The target is a ketopantoate reductase C-terminal domain-containing protein from Actinomycetota, possibly just one domain of it: MDSAGFGGIDSMREEQLRLMNEEINEVIRRRGDRGAAELVPGVEAVMRRYGVPEPATEGLIQWIDKAIASAETTGAG

The starting binder is a 115-residue nanobody: QVQLQESGGGLVQAGGSLRLSCAVSGIDSALALIYWYRQAPGKQRELVAIIIPGDTALYADSAKGRFTISRDNTKNTVYLQMDNLKPEDTAVYYCNAYYGRRDYWGQGTQVTVSS

The site is largely helical. One stretch of the target presents Leu17 and Asn21 among the charged Glu14, Arg18 and Glu22, facing the binder's Leu33, Tyr35, Tyr37, Tyr98 and Asp103. Another offers Trp63, Lys66 and Ala67 to the binder's CDR1 loop, while a target loop carrying Val52 and Pro53 meets CDR2. Numbering is sequential along each chain and follows no antibody scheme.

Every structure and change in binding here is predicted, and none is measured. Each round edits the working design, meaning the best binder so far, and is judged against it.

Round 1 models Ile52Val + Leu58Phe + Tyr59Arg, which appears to impair binding. In the starting binder, Ile52 rests on target Val52 and Leu58 on target Leu17, while Tyr59 has no lasting partner. The edits shrink one hydrophobic side chain, enlarge another and add a charge. The variant cannot be placed reliably on the target, so there are no new contacts to explain the loss.

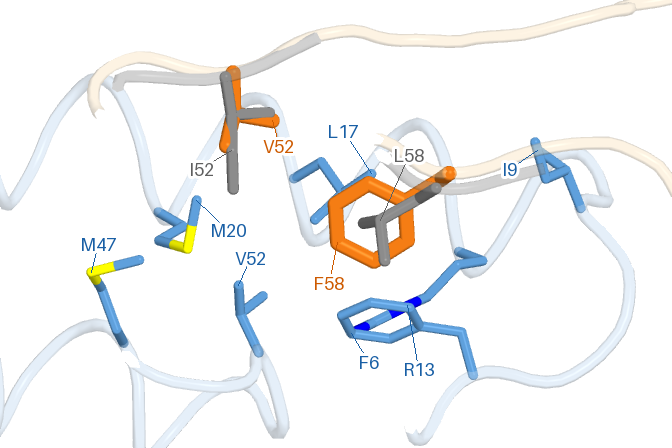
Leu58Phe and Ile52Val near target Leu17 and Val52, with old side chains in gray, new ones in orange and target residues in blue. Here and below, any dashes link polar atoms that lie close in one sampled model; the text counts only contacts that most of the models share.

In round 2, consider Leu31Arg + Pro53Ser + Tyr98Ile, which is predicted to worsen binding greatly. Binder Leu31 normally lies against target Lys66 and Ala67, binder Pro53 against target Trp63, and binder Tyr98 hydrogen-bonds to target Glu22. No trustworthy structure emerges after the edits. An arginine beside a lysine could be repelled, but any of the three changes may contribute.

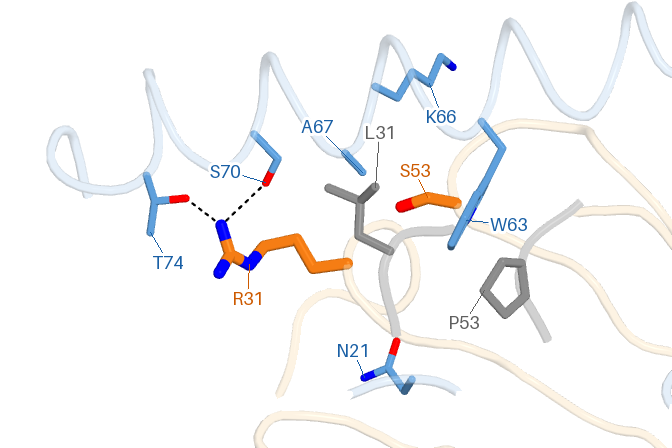
Leu31Arg and Pro53Ser with target Trp63, Lys66 and Ala67.

With Gly54Met in round 3, the modeled complex is likely tighter. Glycine, lacking a side chain, only grazes target Pro55 and Trp63. Methionine packs against both and reaches target Met47 and Leu60, while binder Leu31 also gains contact with that tryptophan. Covering this hydrophobic patch with a long, flexible side chain probably explains the gain. Gly54Met joins the working design.

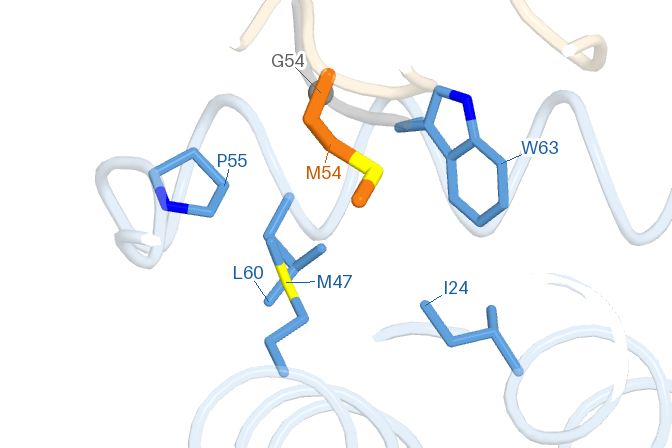
Gly54Met with target Met47, Pro55, Leu60 and Trp63.

The predicted outcome of Leu31Asp in round 4 is a strongly destabilized complex. The leucine sits against target Trp63, Lys66 and Ala67, and with aspartate the binder finds no convincing placement. A nearby lysine might seem to invite an acid, but the leucine's value probably lies in nonpolar packing, which a short, charged group cannot supply.

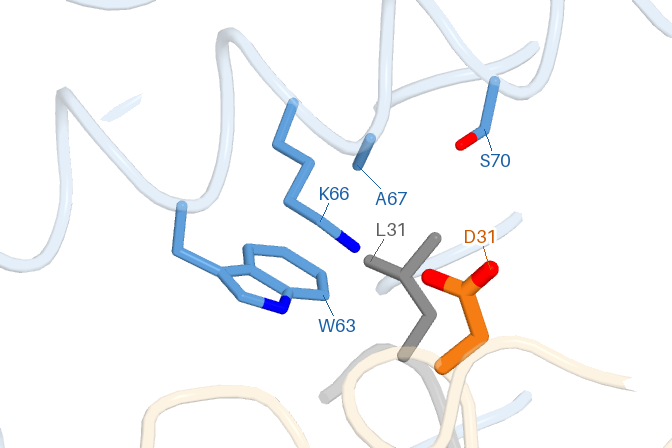
Leu31Asp with target Trp63, Lys66, Ala67 and Ser70.

Round 5 models Ala30Arg + Tyr35Gln + Ile50Leu, and binding appears to suffer. Binder Arg30 keeps its backbone hydrogen bond to target Trp63 but brings positive charge close to target Lys66, which loses its salt bridge with binder Asp28. Binder Gln35 still touches target Glu14 but lacks the tyrosine's hydrogen bond to target Arg18. These costs plausibly outweigh binder Leu50's added contact with target Leu17.

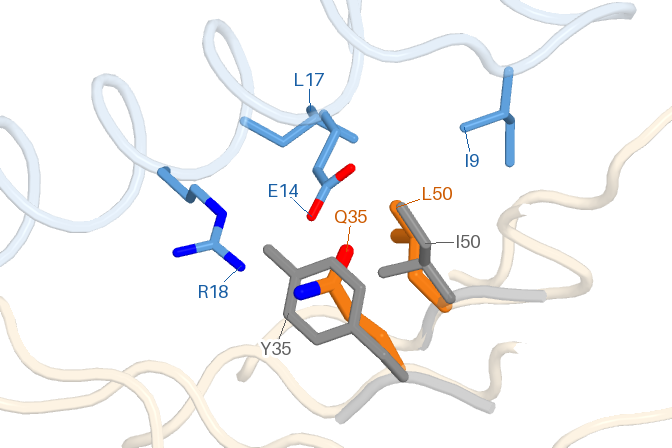
Tyr35Gln and Ile50Leu with target Ile9, Glu14, Leu17 and Arg18.

For round 6, take Ala30Val, which tends to worsen predicted binding. The backbone hydrogen bond survives, and valine adds packing against target Trp63 and Lys66. Next door, however, binder Leu31 loses those same partners and meets target Ser70 instead. The branched side chain seems to gain its contacts at its neighbor's expense.

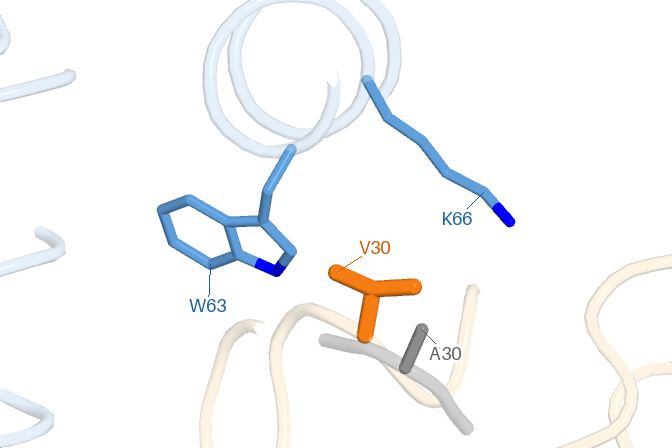
Ala30Val with target Trp63 and Lys66.

The complex bearing Leu58Phe + Tyr59Phe + Tyr98Ala in round 7 is predicted to be looser. Binder Phe58 keeps target Leu17 and trades target Ile9 for Phe6, while binder position 59 stays marginal. Binder Ala98 gives up the tyrosine's packing on target Arg18 and its hydrogen bond to target Glu22. That looks like the main cost, though the edit is not tested alone.

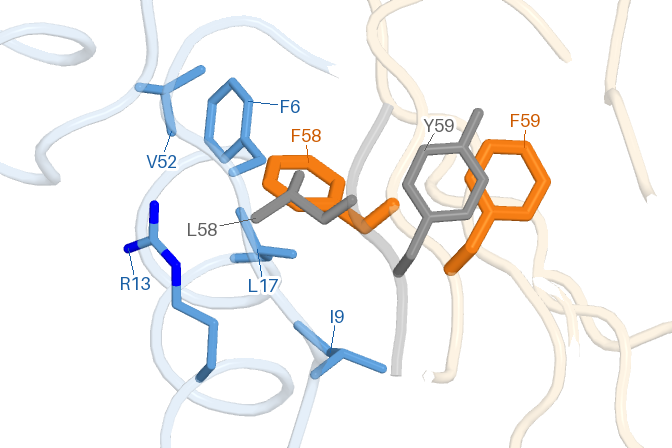
Leu58Phe and Tyr59Phe with target Phe6, Ile9 and Leu17.

The computed outcome of Pro53Phe + Met54Asn + Thr56Tyr in round 8 is a more stable complex. Where proline touched only target Trp63, binder Phe53 also covers target Met47 and Leu60, taking over much of the methionine's patch. Binder Asn54 retains target Pro55 and hydrogen-bonds to the backbone of target Pro53.

Binder Tyr56 replaces a glancing threonine, packing on target Leu17, Val52 and Pro53 and hydrogen-bonding to target Arg13. CDR2 seems to divide the work better, with rings on nonpolar surfaces and an amide facing the target's backbone. No single edit can claim the gain, and all three enter the working design.

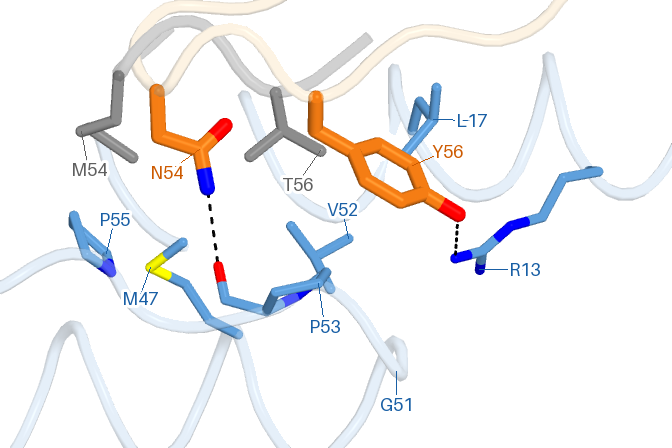
Met54Asn and Thr56Tyr with target Arg13, Leu17, Val52, Pro53 and Pro55.

Round 9 models Tyr35Asn + Tyr59Met + Tyr98Leu, which appears to impair binding severely. Binder Asn35 loses the hydrogen bonds to target Glu14 and Arg18. Binder Leu98 packs on target Arg18 and Asn21 but has no hydroxyl for target Glu22, and binder Met59 finds no steady partner. The whole nanobody shifts, perhaps because two polar anchors on this helix disappear together.

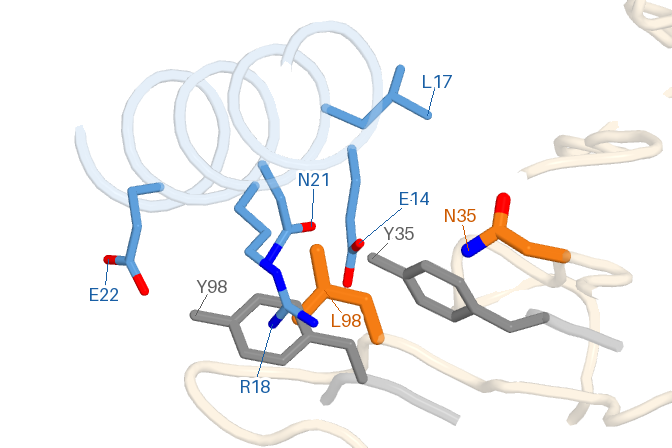
Tyr98Leu and Tyr35Asn with target Glu14, Arg18, Asn21 and Glu22.

In round 10, consider Asn96Asp, which leaves predicted binding about the same. The asparagine hardly reaches target Arg18, whereas aspartate forms a salt bridge with it. Meanwhile, binder Leu47 loses a backbone hydrogen bond to target Gly5 and packing on target Phe6, both acquired in round 8. The changes may cancel, or the bridge may barely repay the cost of shedding water. The working design keeps Asn96.

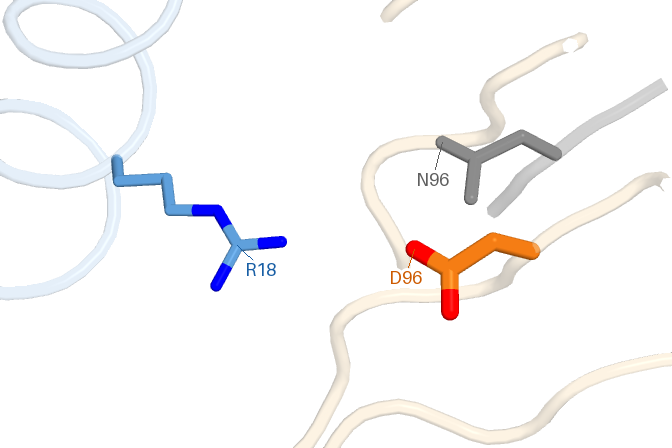
Asn96Asp with target Arg18.

With Leu33Ile + Ile50Leu + Tyr56Asp in round 11, the modeled complex is likely looser. Binder Ile33 preserves the contacts with target Leu17, Arg18 and Asn21, but binder Leu50 eases away from target Glu14. Binder Asp56 merely brushes target Pro53, giving up the tyrosine's packing and hydrogen bond. That is the most visible loss, although this round cannot separate the three edits.

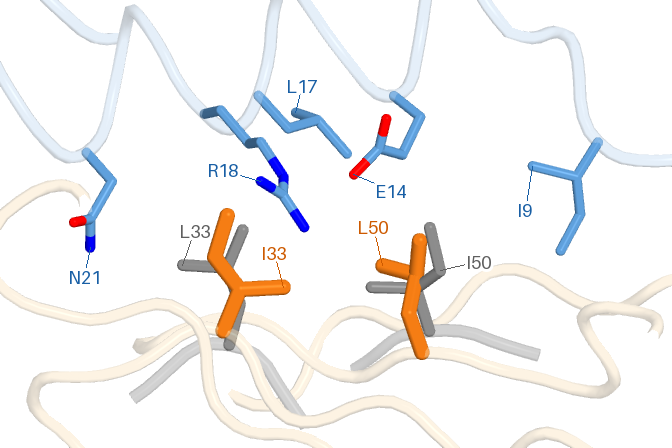
Leu33Ile and Ile50Leu with target Glu14, Leu17, Arg18 and Asn21.

The predicted effect of Leu33Phe in round 12 is to destabilize the complex. Leucine fits against target Leu17, Arg18 and Asn21, and phenylalanine loses the arginine. The binder's framework residues Leu47 and Ala60 also lose contacts near the target's N-terminus. A rigid ring may be too bulky to sit well on this part of the helix.

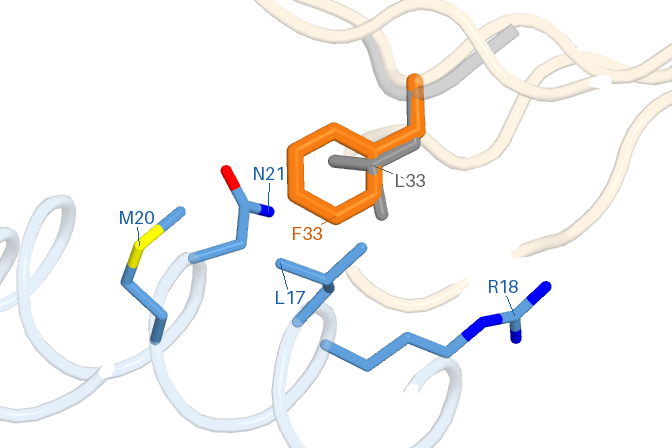
Leu33Phe with target Leu17, Arg18, Met20 and Asn21.

Round 13 models Tyr56Asp alone, and binding appears much weaker. The hydrogen bond to target Arg13 and the packing on target Leu17 and Val52 vanish, leaving a faint touch on target Pro53. Aspartate forms no salt bridge with the arginine and is probably too short and polar for this surface. The contacts do not explain why it fares worse alone than in round 11.

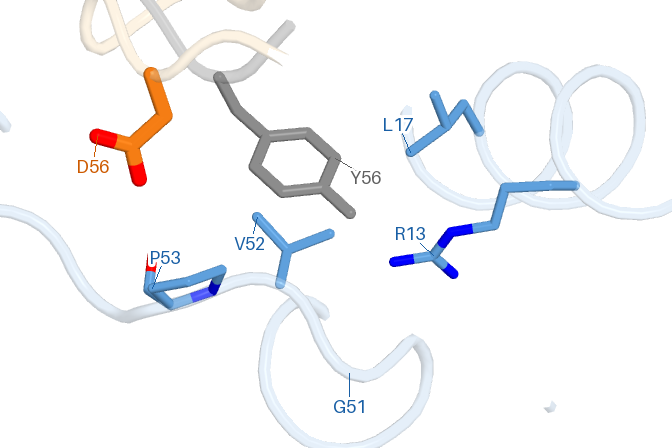
Tyr56Asp with target Arg13, Leu17, Val52 and Pro53.

For round 14, take Ala30Val + Asn54Gly + Tyr56Ile, which tends to worsen computed binding. Binder Val30 again adds packing on target Trp63, while binder Gly54 gives up the asparagine's hold on the target loop. Binder Ile56 packs on target Val52, Pro53 and Pro55 but misses target Arg13 and Leu17. A hydrophobic side chain may do part of the tyrosine's job, though the accompanying edits blur the comparison.

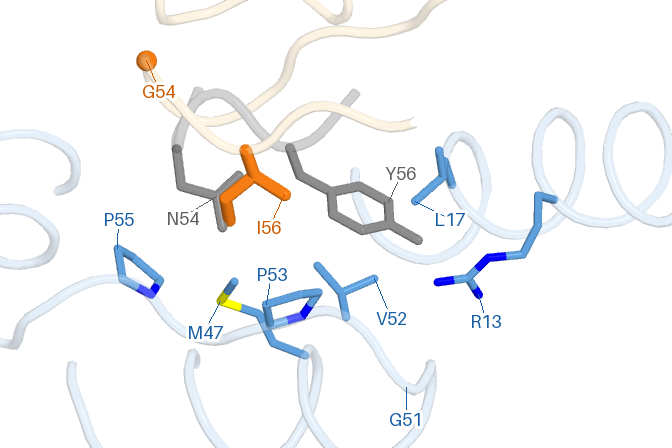
Tyr56Ile and Asn54Gly with target Arg13, Val52, Pro53 and Pro55.

The complex bearing Tyr56Ser in round 15 is expected to be far looser. Serine keeps a hydroxyl, but without the ring it makes no bond to target Arg13 and only skims target Pro53. Since a neutral residue suffers much as aspartate does, lost reach and packing are a likelier explanation than charge alone.

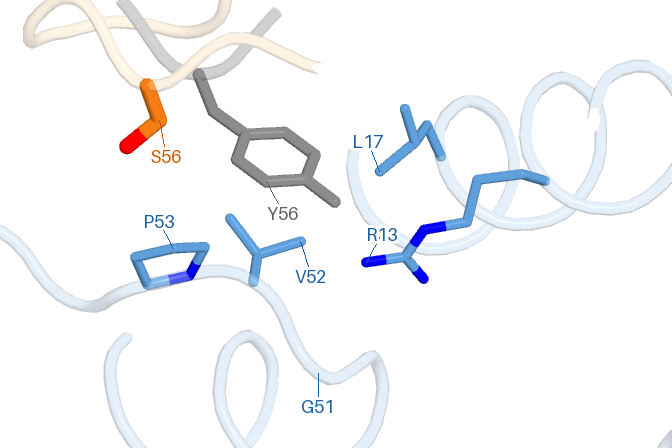
Tyr56Ser with target Arg13, Leu17, Val52 and Pro53.

The predicted outcome of Asp28Asn + Tyr56Gly + Asn96Arg in round 16 is a greatly destabilized complex. Binder Asn28 cannot keep the salt bridge to target Lys66, and binder Gly56 retains none of the tyrosine's contacts. Binder Arg96 pairs with target Glu14 but sits near the like charge of target Arg18. The nanobody moves, and its Ala30 and Leu31 leave target Trp63. Several losses probably add up here.

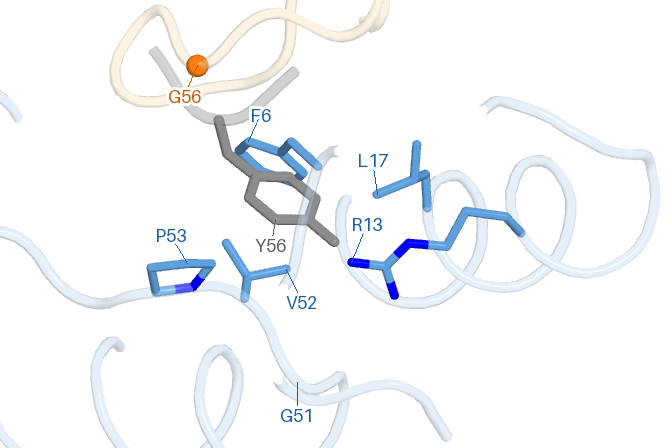
Tyr56Gly with target Arg13, Leu17, Val52 and Pro53.

Round 17 models Tyr35His + Leu58Ile + Gly100Asp, which appears to enhance binding. Binder His35 keeps a ring against target Glu14 and a hydrogen bond to target Arg18, while binder Tyr37 takes over the hydrogen bond to that glutamate. Binder Ile58 touches target Arg13 and Leu17 as leucine did, and binder Asp100 only grazes target Thr74. Binder Leu47 loses its contacts with target Gly5, Phe6 and Ile9, suggesting those are dispensable. The contacts offer no clear source for the gain, and all three edits are kept.

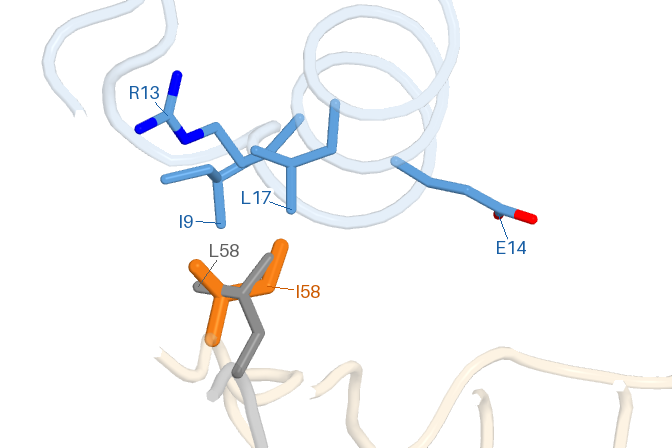
Leu58Ile with target Ile9, Arg13, Glu14 and Leu17.

The best design overall carries Tyr35His + Pro53Phe + Gly54Asn + Thr56Tyr + Leu58Ile + Gly100Asp and is predicted to bind far better than the starting nanobody: QVQLQESGGGLVQAGGSLRLSCAVSGIDSALALIHWYRQAPGKQRELVAIIIFNDYAIYADSAKGRFTISRDNTKNTVYLQMDNLKPEDTAVYYCNAYYDRRDYWGQGTQVTVSS

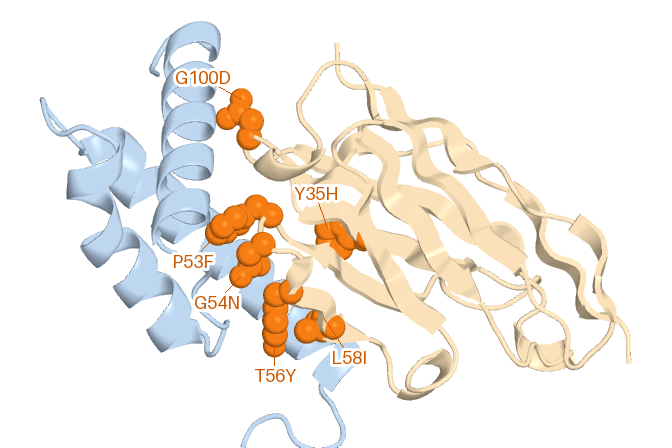
The whole final complex, with the target in pale blue, the binder in pale orange and side chains that differ from the start as orange spheres.

Against this target, the predictions favor a CDR2 that covers the hydrophobic patch of target Met47, Leu60 and Trp63. Binder Met54 can do this, but the preferred combination uses Phe53, with Asn54 bonding to the target loop and Tyr56 spanning from that loop to target Arg13. Binder position 56 seems to need a large ring with a polar tip, and short replacements tested alone are very costly.

In the binder's CDR1, they favor a small Ala30, leucines at 31 and 33, and probably an acidic Asp28 opposite target Lys66. Along the target's charged helix, they favor hydrogen-bonding rings at binder positions 35 and 98, though that evidence comes from combined edits. Binder Tyr37 and Asp103, never edited, add polar contacts there, beside aliphatic side chains at 50 and 58.

The predictions argue against charge at binder position 31, extra bulk at 30 or 33, and trimming the rings at 35, 56 or 98. They also suggest judging any new contact by what its neighbors have to give up.